User: The target is the molybdopterin synthase catalytic subunit from Planctomycetota: MAERWEPVEVQVRDGPLDGARVDSWRPEGAGAVVVFEGIVRSEEDGRPIEGLEYEAYEPMAGRQMERICRELIDRYGLIAMRVAHSRGLVPVGACSFRLWVASAHRKEALQAMDAFIDMLKQDVPIWKRAVRVG

The starting design is a 93-residue minibinder: SDEAEENRKLMREFFSALGSAAGPNKREARRRAVELLWEGYEAFLETGEFDPAVFDEIAADFPGDEEARRIIRKMKEKQESGGFEELLRAFDQ

Co-folded model of the target and the binder:
Amino acid sequence: MAERWEPVEVQVRDGPLDGARVDSWRPEGAGAVVVFEGIVRSEEDGRPIEGLEYEAYEPMAGRQMERICRELIDRYGLIAMRVAHSRGLVPVGACSFRLWVASAHRKEALQAMDAFIDMLKQDVPIWKRAVRVG
Amino acid sequence: SDEAEENRKLMREFFSALGSAAGPNKREARRRAVELLWEGYEAFLETGEFDPAVFDEIAADFPGDEEARRIIRKMKEKQESGGFEELLRAFDQ
């Protein structure tokens, strides 16, 4: 254990992310901490679903998310980013993705959050499929 | 640079094609494609060469998917000119 906190933390976990999203993660110098949660909704493409199953292929998925974090920290002058993404089955109502961004001010954190989500969909080998009601 | 941006765009097209693949074995084909790409990257770190024939192995798992096969061929052709080595190094920074 080298440091108390790191500028980039990425985790891929089997199953839904737990409800312990409330924490006191506040990197030194942060004037804003923004948290985004991706919650599985009860329908996709107008049809009811029971959940989403995520394919996430490690080690590449984690490495690509780390690269994106480093790029955005540099681009926007952020302080730190933390990412958690599910692999496997995530039922309706559960969290499959959580993104924390810490920065001096809110604007760059919000911009980086939006950019991360776009780059995640484009650059990371994570795919999802609906688990249909049956 | 413009070349680095082109390589990132082609990688995005590749992942998009994997995600859009059709066929009964598409999930296994995607898994194996990412596995082969990662193994090629590891070999590149050890030997200094990424063998473009990896893309032939990837394409073999997408029979009848002309769009996926077209993009995989573009990947192979780009690597035959040495174009992806810089992008591959960026996986670690």
């Amino acid at each position: 254990m080298a440091e108390r906190w790191e500028p980039v933390e990425v985790q891929v976990r089997d199953g839904p992310l737990d409800g312990a999203r409330v924490d006191s993660w506040r990197p030194e110098g942060a004037g804003a901490v923004v948290v985004f949660e991706g919650i599985v909704r009860s329908e996709e493409d107008g049809r009811p679903i029971e959940g989403l199953e995520y394919e996430a292929y490690e080690p590449m998925a984690g490495r690509q998310m780390e690269r994106i974090c480093r790029e955005l920290i540099d681009r926007y002058g952020l302080i730190a980013m933390r990412v958690a993404h599910s692999r496997g089955l995530v039922p309706v109502g559960a969290c499959s993705f959580r993104l924390w961004v810490a920065s001096a001010h809110r604007k760059e954190a919000l911009q980086a959050m939006d950019a991360f989500i776009d780059m995640l969909k484009q650059d990371v080998p994570i795919w999802k499929r609906a688990v249909r009601v049956g | 640079s413009d070349e680095a941006e082109e390589n990132r765009k082609l990688m995005r097209e590749f992942f998009s094609a994997l995600g859009s693949a059709a066929g009964p074995n598409k999930r296994e084909a995607r898994r194996r494609a990412v596995e082969l790409l990662w193994e090629g990257y590891e070999a590149f770190l050890e030997t200094g060469e990424f063998d473009p024939a990896v893309f032939d192995e990837i394409a073999a798992d997408f029979p009848g998917d002309e769009e996926a096969r077209r993009i995989i061929r573009k990947m192979k052709e780009k690597q035959e000119s040495g174009g992806f080595e810089e992008l591959l190094r960026a996986f670690d920074q």

Where does it sit?

Model: Binder helices 1, 2 and 5 cover a hydrophobic patch formed by target Tyr57, Pro59, Met60, Pro125 and Trp127. Around it lie the target's acidic Glu53, Glu55 and Asp123 and basic Arg63, Arg67 and Arg129. All structures and binding effects here are computed, not measured.

User: What does Arg27Glu do in binder helix 2?

Model: Predicted binding is weaker. Arg27 forms salt bridges with target Glu53 and Glu55. Glutamate pairs with target Arg129 instead but puts a negative charge beside Glu55, probably a poor trade. The start remains the baseline, the best design so far, on which each variant is built.

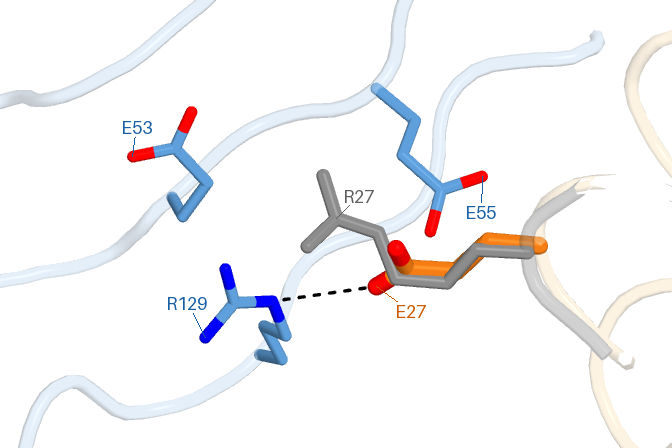
Arg27Glu near target Glu53, Glu55 and Arg129, with the old side chain gray, the new one orange and target residues blue. Only one of the repeated predictions is pictured each time, with dashes for its possible hydrogen bonds; the description keeps to bonds found in a majority of the models.

User: And Phe15His, in helix 1?

Model: Predicted affinity is about level, so the baseline stays. Phenylalanine lies against target Met60, Asp123, Pro125 and Trp127. Histidine leaves Met60 and Pro125 but hydrogen-bonds to the target backbone at Gln122 and Val124, which may compensate.

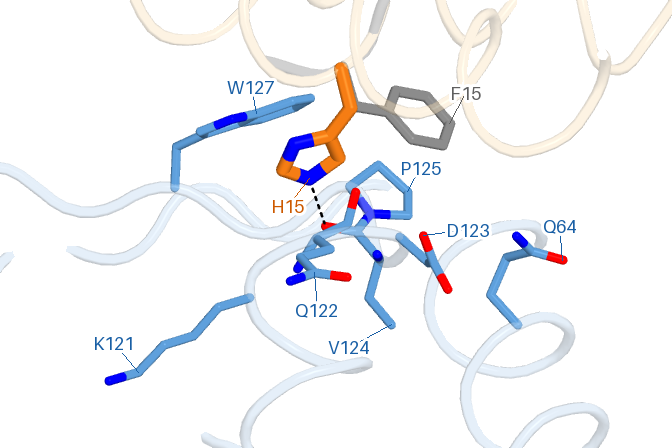
Phe15His with target Gln122, Asp123, Val124, Pro125 and Trp127.

User: What about Trp38Phe, Ala90Leu and Phe91Tyr together?

Model: This variant is predicted to bind far worse, and it cannot be placed reliably. In the baseline, Trp38 covers target Pro59, Met60 and Arg63, while Phe91 in helix 5 meets Met60 and Gln64. Disturbing both rings may loosen the fit, though no single change can be blamed.

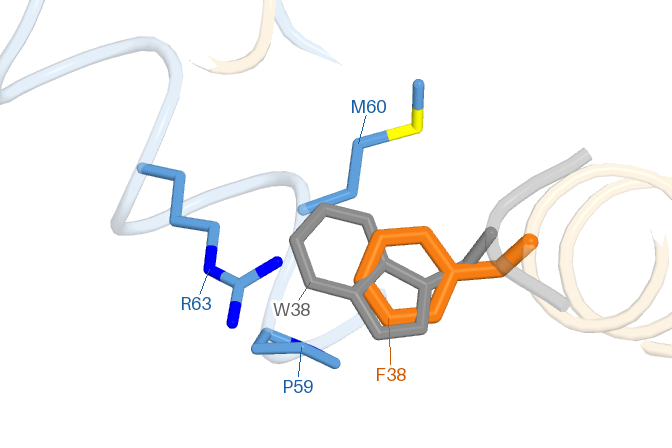
Trp38Phe beside target Pro59, Met60 and Arg63.

User: Trp38Tyr with Tyr41Glu and Ala90Ser?

Model: Predicted affinity falls. Glu41 gains salt bridges to target Arg63 and Arg67, but the smaller ring at 38 loses target Met60, as does binder Phe15. Exposed charge pairs may not repay lost hydrophobic packing.

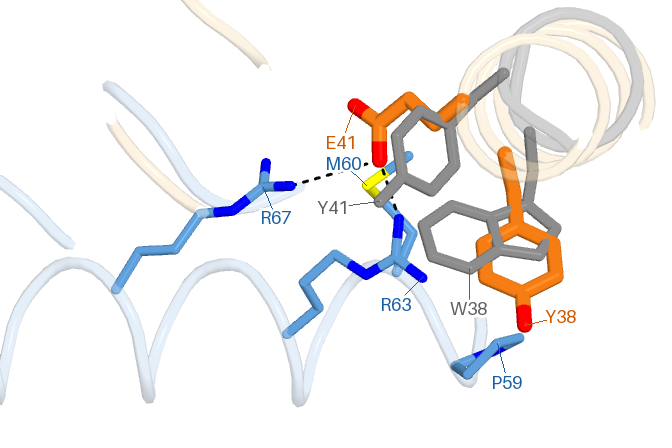
Trp38Tyr and Tyr41Glu with target Pro59, Met60, Arg63 and Arg67.

User: How does Val34Tyr fare?

Model: Predicted binding is much weaker, with no dependable pose. Val34, in helix 2, nestles among target Tyr57, Met60, Pro125 and Trp127, where a tyrosine probably has too little room.

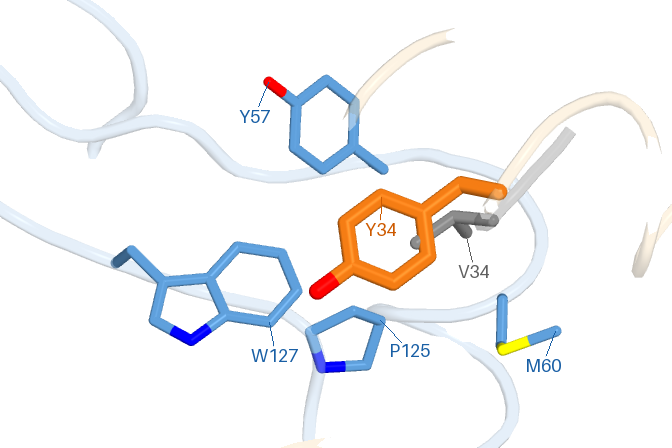
Val34Tyr laid onto the baseline pose, among target Tyr57, Met60, Pro125 and Trp127.

User: Arg12His plus Leu37Val?

Model: The pair is predicted to be harmful. In helix 1, histidine replaces the salt bridge to target Asp123 with a hydrogen bond and loses the hydrogen bond to Gln122. Val37 still touches target Met60, although it is shorter than leucine. Either change could be responsible.

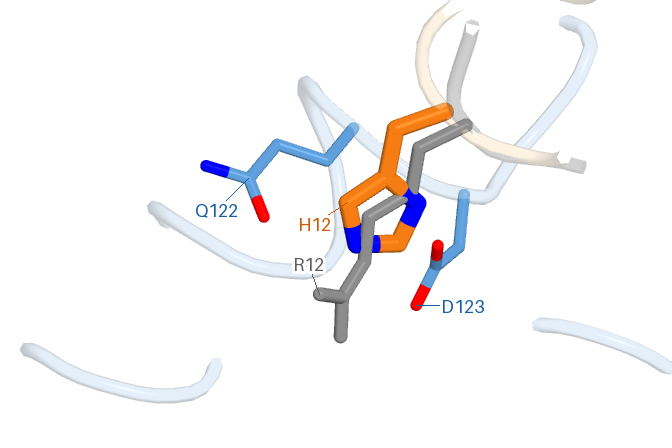
Arg12His beside target Gln122 and Asp123.

User: What happens with Arg30Gln and Phe91Val?

Model: Predicted affinity falls sharply, and the binder's placement is uncertain. Arg30 pairs with target Glu55 and leans on Trp127. Glutamine lacks its charge, while valine probably lacks Phe91's reach toward target Met60 and Gln64.

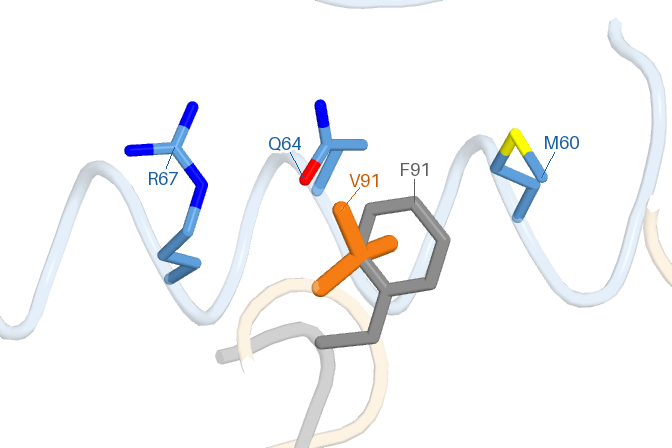
Phe91Val with target Met60, Gln64 and Arg67.

User: Arg30Phe, Val34Leu and Tyr41Phe, all in helix 2?

Model: Predicted binding is far weaker, without a trustworthy complex to inspect. Phenylalanine cannot form Arg30's salt bridge to target Glu55, and leucine may crowd the space Val34 fills.

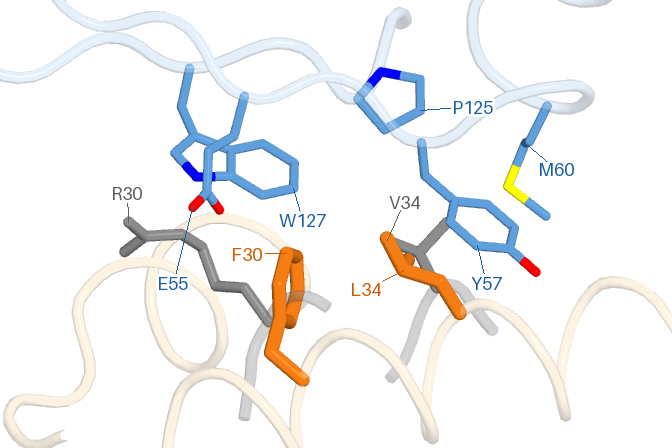
Val34Leu and Arg30Phe with target Glu55, Tyr57, Met60, Pro125 and Trp127.

User: And Arg12Gln alone?

Model: It is predicted to be harmless, but brings no gain and is not kept. Glutamine gives up the salt bridge yet hydrogen-bonds to both target Gln122 and Asp123, suggesting that polar contacts suffice here.

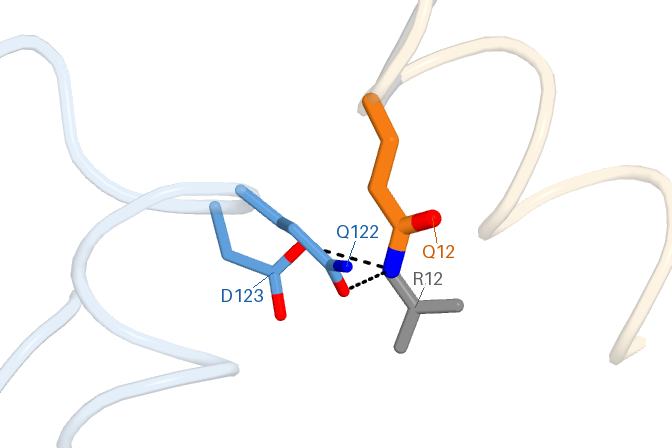
Arg12Gln beside target Gln122 and Asp123.

User: Arg27Glu combined with Arg30Tyr and Trp38Asn?

Model: The variant is predicted to bind much worse, and no convincing pose emerges. It removes both arginines facing target Glu53 and Glu55, along with the ring over Pro59 and Met60, plausibly costing both attraction and packing.

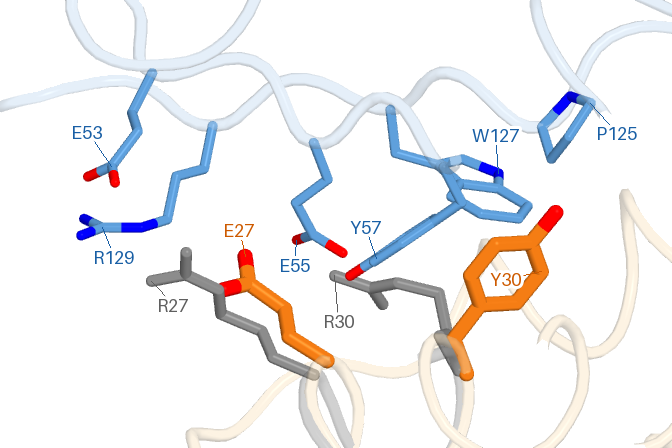
Arg27Glu and Arg30Tyr laid onto the baseline pose, near target Glu53, Glu55, Trp127 and Arg129.

User: What does Lys26Ala do?

Model: Predicted binding is stronger, and this becomes the baseline. Neither residue at this helix 2 position holds a target contact, so the cause is unclear. Elsewhere, binder Tyr41 gains a hydrogen bond to target Arg63, Phe91 settles against target Arg63 and Arg67, and Phe15 leaves target Met60.

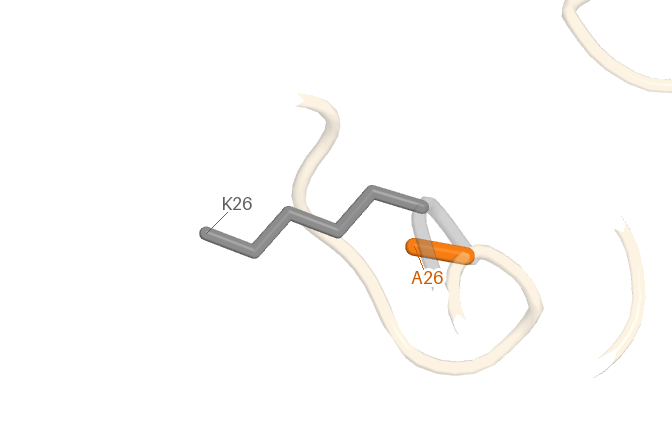
Lys26Ala, with no target residue close enough to draw.

User: Leu18Glu and Ala90Leu on that baseline?

Model: Predicted affinity drops steeply, leaving the pose unresolved. Leu18 in helix 1 rests on target Trp127, where a carboxylate would probably be costly to bury. Ala90 only grazes target Arg67, and its replacement's share is unknown.

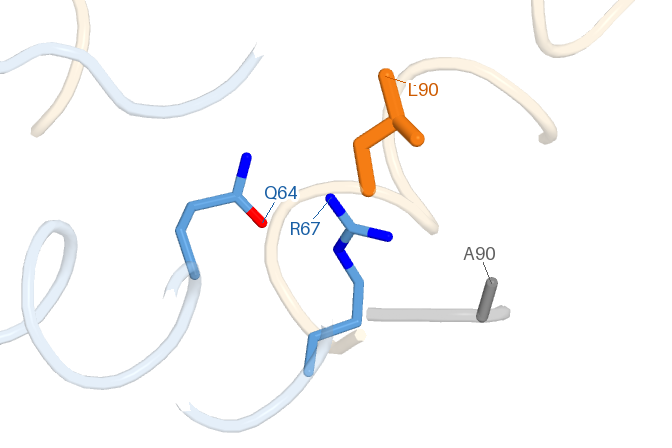
Ala90Leu laid onto the baseline pose, near target Gln64 and Arg67.

User: How about Arg31Met?

Model: It is predicted to be very harmful. Both side chains lie against target Tyr57, so that contact does not explain it. Binder Arg27 loses its salt bridge to target Glu53, and Tyr41 and Phe91 lose target Arg63, hinting at a wider shift.

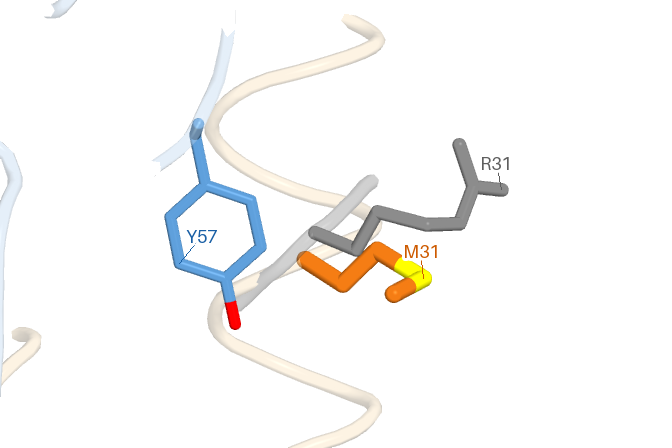
Arg31Met beside target Tyr57.

User: Trp38Tyr with Phe91Tyr?

Model: Predicted binding is much weaker. Tyr38 keeps the tryptophan's partners and adds a hydrogen bond to target Arg63, but Tyr91 loses target Arg63 and Gln64, retaining only Arg67. The smaller ring at 38 or the added hydroxyl at 91 may spoil the fit.

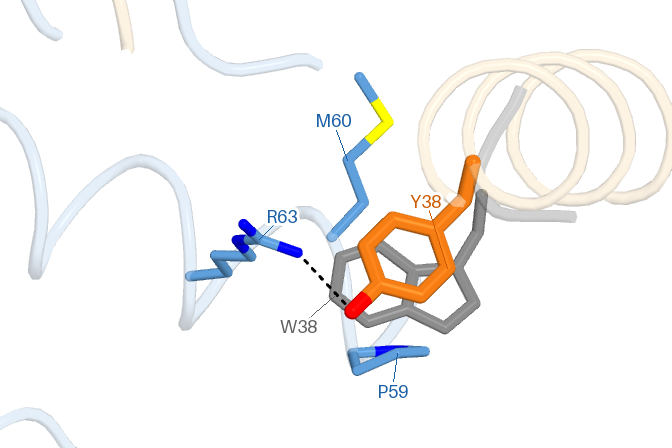
Trp38Tyr with target Pro59, Met60 and Arg63.

User: Glu13Gln with Ala90Phe?

Model: Predicted affinity rises, and both join the baseline. Where alanine hardly reaches the target, Phe90 lies against target Gln64 and Asp123, with a backbone hydrogen bond to Arg67. Binder Phe15 and Phe91 regain target Met60, and Gln93 meets target Arg70. The added packing is a plausible cause, but Gln13, despite having no steady contact, may contribute.

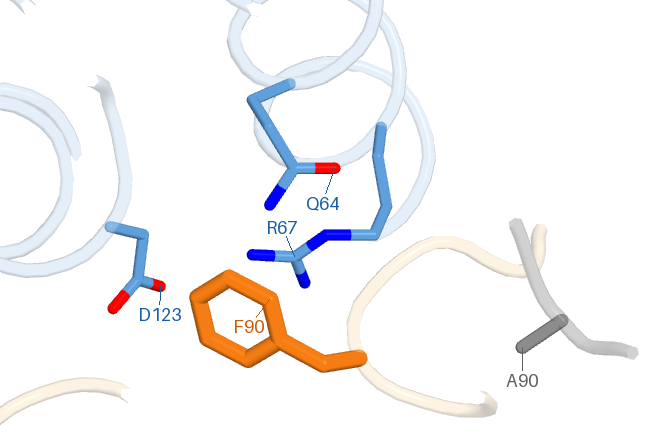
Ala90Phe with the old binder laid onto the new pose, near target Gln64, Arg67 and Asp123.

User: What about Arg8Gly and Arg27His?

Model: This variant is predicted to bind far worse. Arg8's salt bridge to target Glu71 disappears, as does Arg27's to target Glu53, although His27 hydrogen-bonds to target Tyr57. The lost charges may matter, and glycine may also destabilize helix 1.

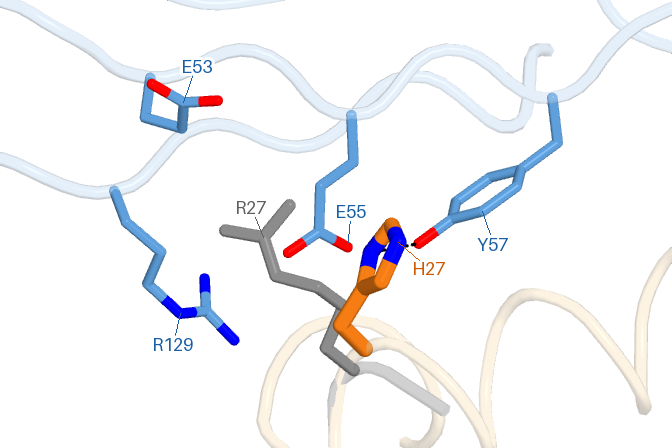
Arg27His with target Glu53, Glu55, Tyr57 and Arg129.

User: Arg12Thr, Phe15Ala and Arg30Ile?

Model: Predicted affinity falls a long way, with no reliable binding arrangement. The changes remove the charges paired with target Asp123 and Glu55, and alanine probably leaves a gap beside target Trp127.

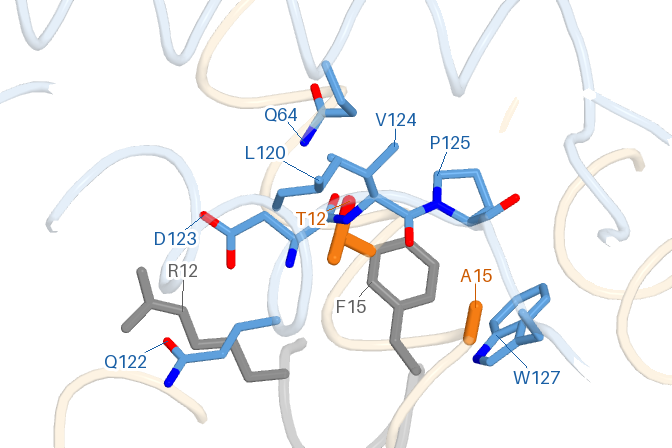
Arg12Thr and Phe15Ala laid onto the baseline pose, near target Gln122, Asp123, Pro125 and Trp127.

User: Asn7Ala, Phe15Leu and Gln79Ala?

Model: Together they are predicted to be helpful, and all are kept. Leu15 retains target Met60, Asp123 and Trp127 but loses Pro125 and the backbone hydrogen bond to Trp127. Binder Leu37 also leaves Met60, so contacts do not explain the gain. The alanines make no steady target contact but might stabilize helices 1 and 4.

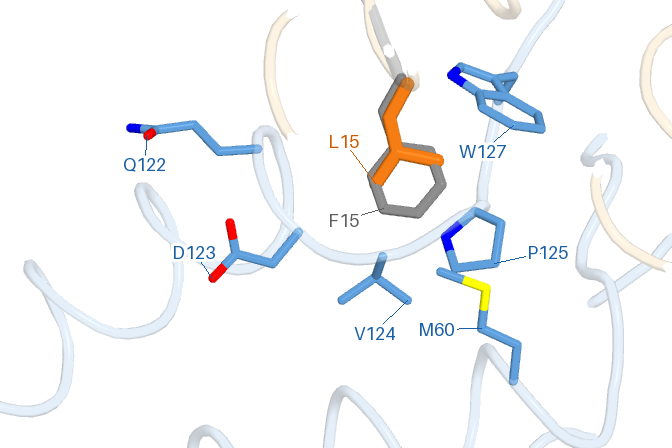
Phe15Leu with target Met60, Asp123, Pro125 and Trp127.

User: Leu15Trp, Arg30Pro and Asp92Met?

Model: Predicted binding is far weaker, and the pose is undetermined. Proline removes the salt bridge to target Glu55 and probably distorts helix 2, while tryptophan may overfill position 15. Asp92, in the binder's tail, only brushes target Arg67 in the baseline.

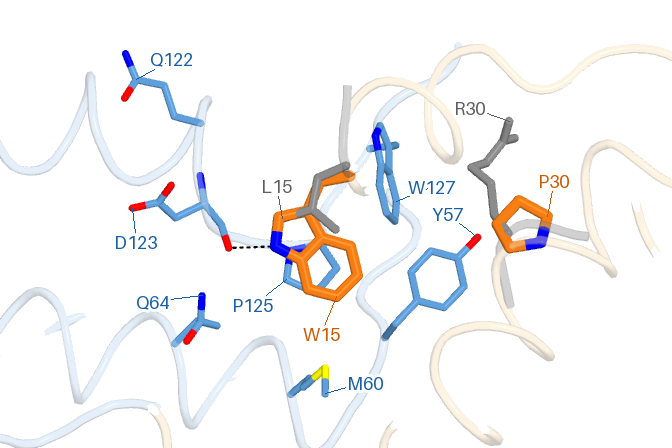
Leu15Trp and Arg30Pro with target Tyr57, Met60, Asp123 and Trp127.

User: Which design is best overall?

Model: The one carrying Asn7Ala, Glu13Gln, Phe15Leu, Lys26Ala, Gln79Ala and Ala90Phe. It is predicted to bind far better than the start, with a confidently modelled interface.

Its sequence is: SDEAEEARKLMRQFLSALGSAAGPNAREARRRAVELLWEGYEAFLETGEFDPAVFDEIAADFPGDEEARRIIRKMKEKAESGGFEELLRFFDQ

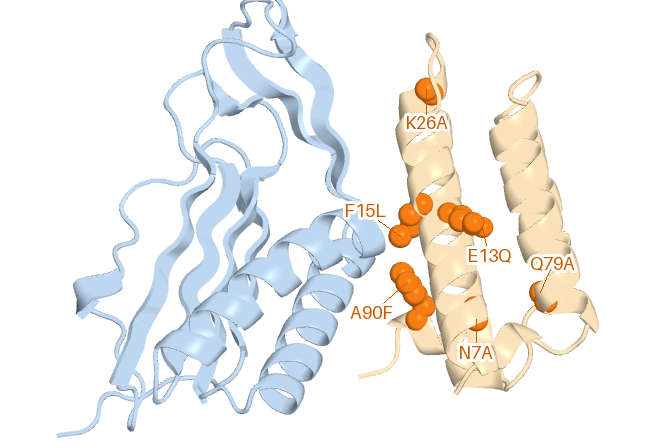
The final complex, with the target pale blue, the binder pale orange and side chains that differ from the start as orange spheres.

User: What does this target want from a binder?

Model: The predictions favor a closely fitted hydrophobic center over target Met60 and Trp127: leucine or phenylalanine at binder position 15, where histidine is also tolerated, Leu18, a compact Val34 and a broad Trp38. Binder Phe90 and Phe91 extend the packing around target Gln64.

At the rim, they favor binder Arg27 and Arg30 facing target Glu53 and Glu55, Arg31 against target Tyr57, and perhaps Arg8 near target Glu71. Position 12 accepts arginine or glutamine for bonding to target Gln122 and Asp123.

Single changes argue against an acid at 27, methionine at 31 and a bulky ring at 34. Less certainly, because the changes come in groups, the predictions also disfavor an acid at 18 and replacing Arg30, Trp38 or Phe91.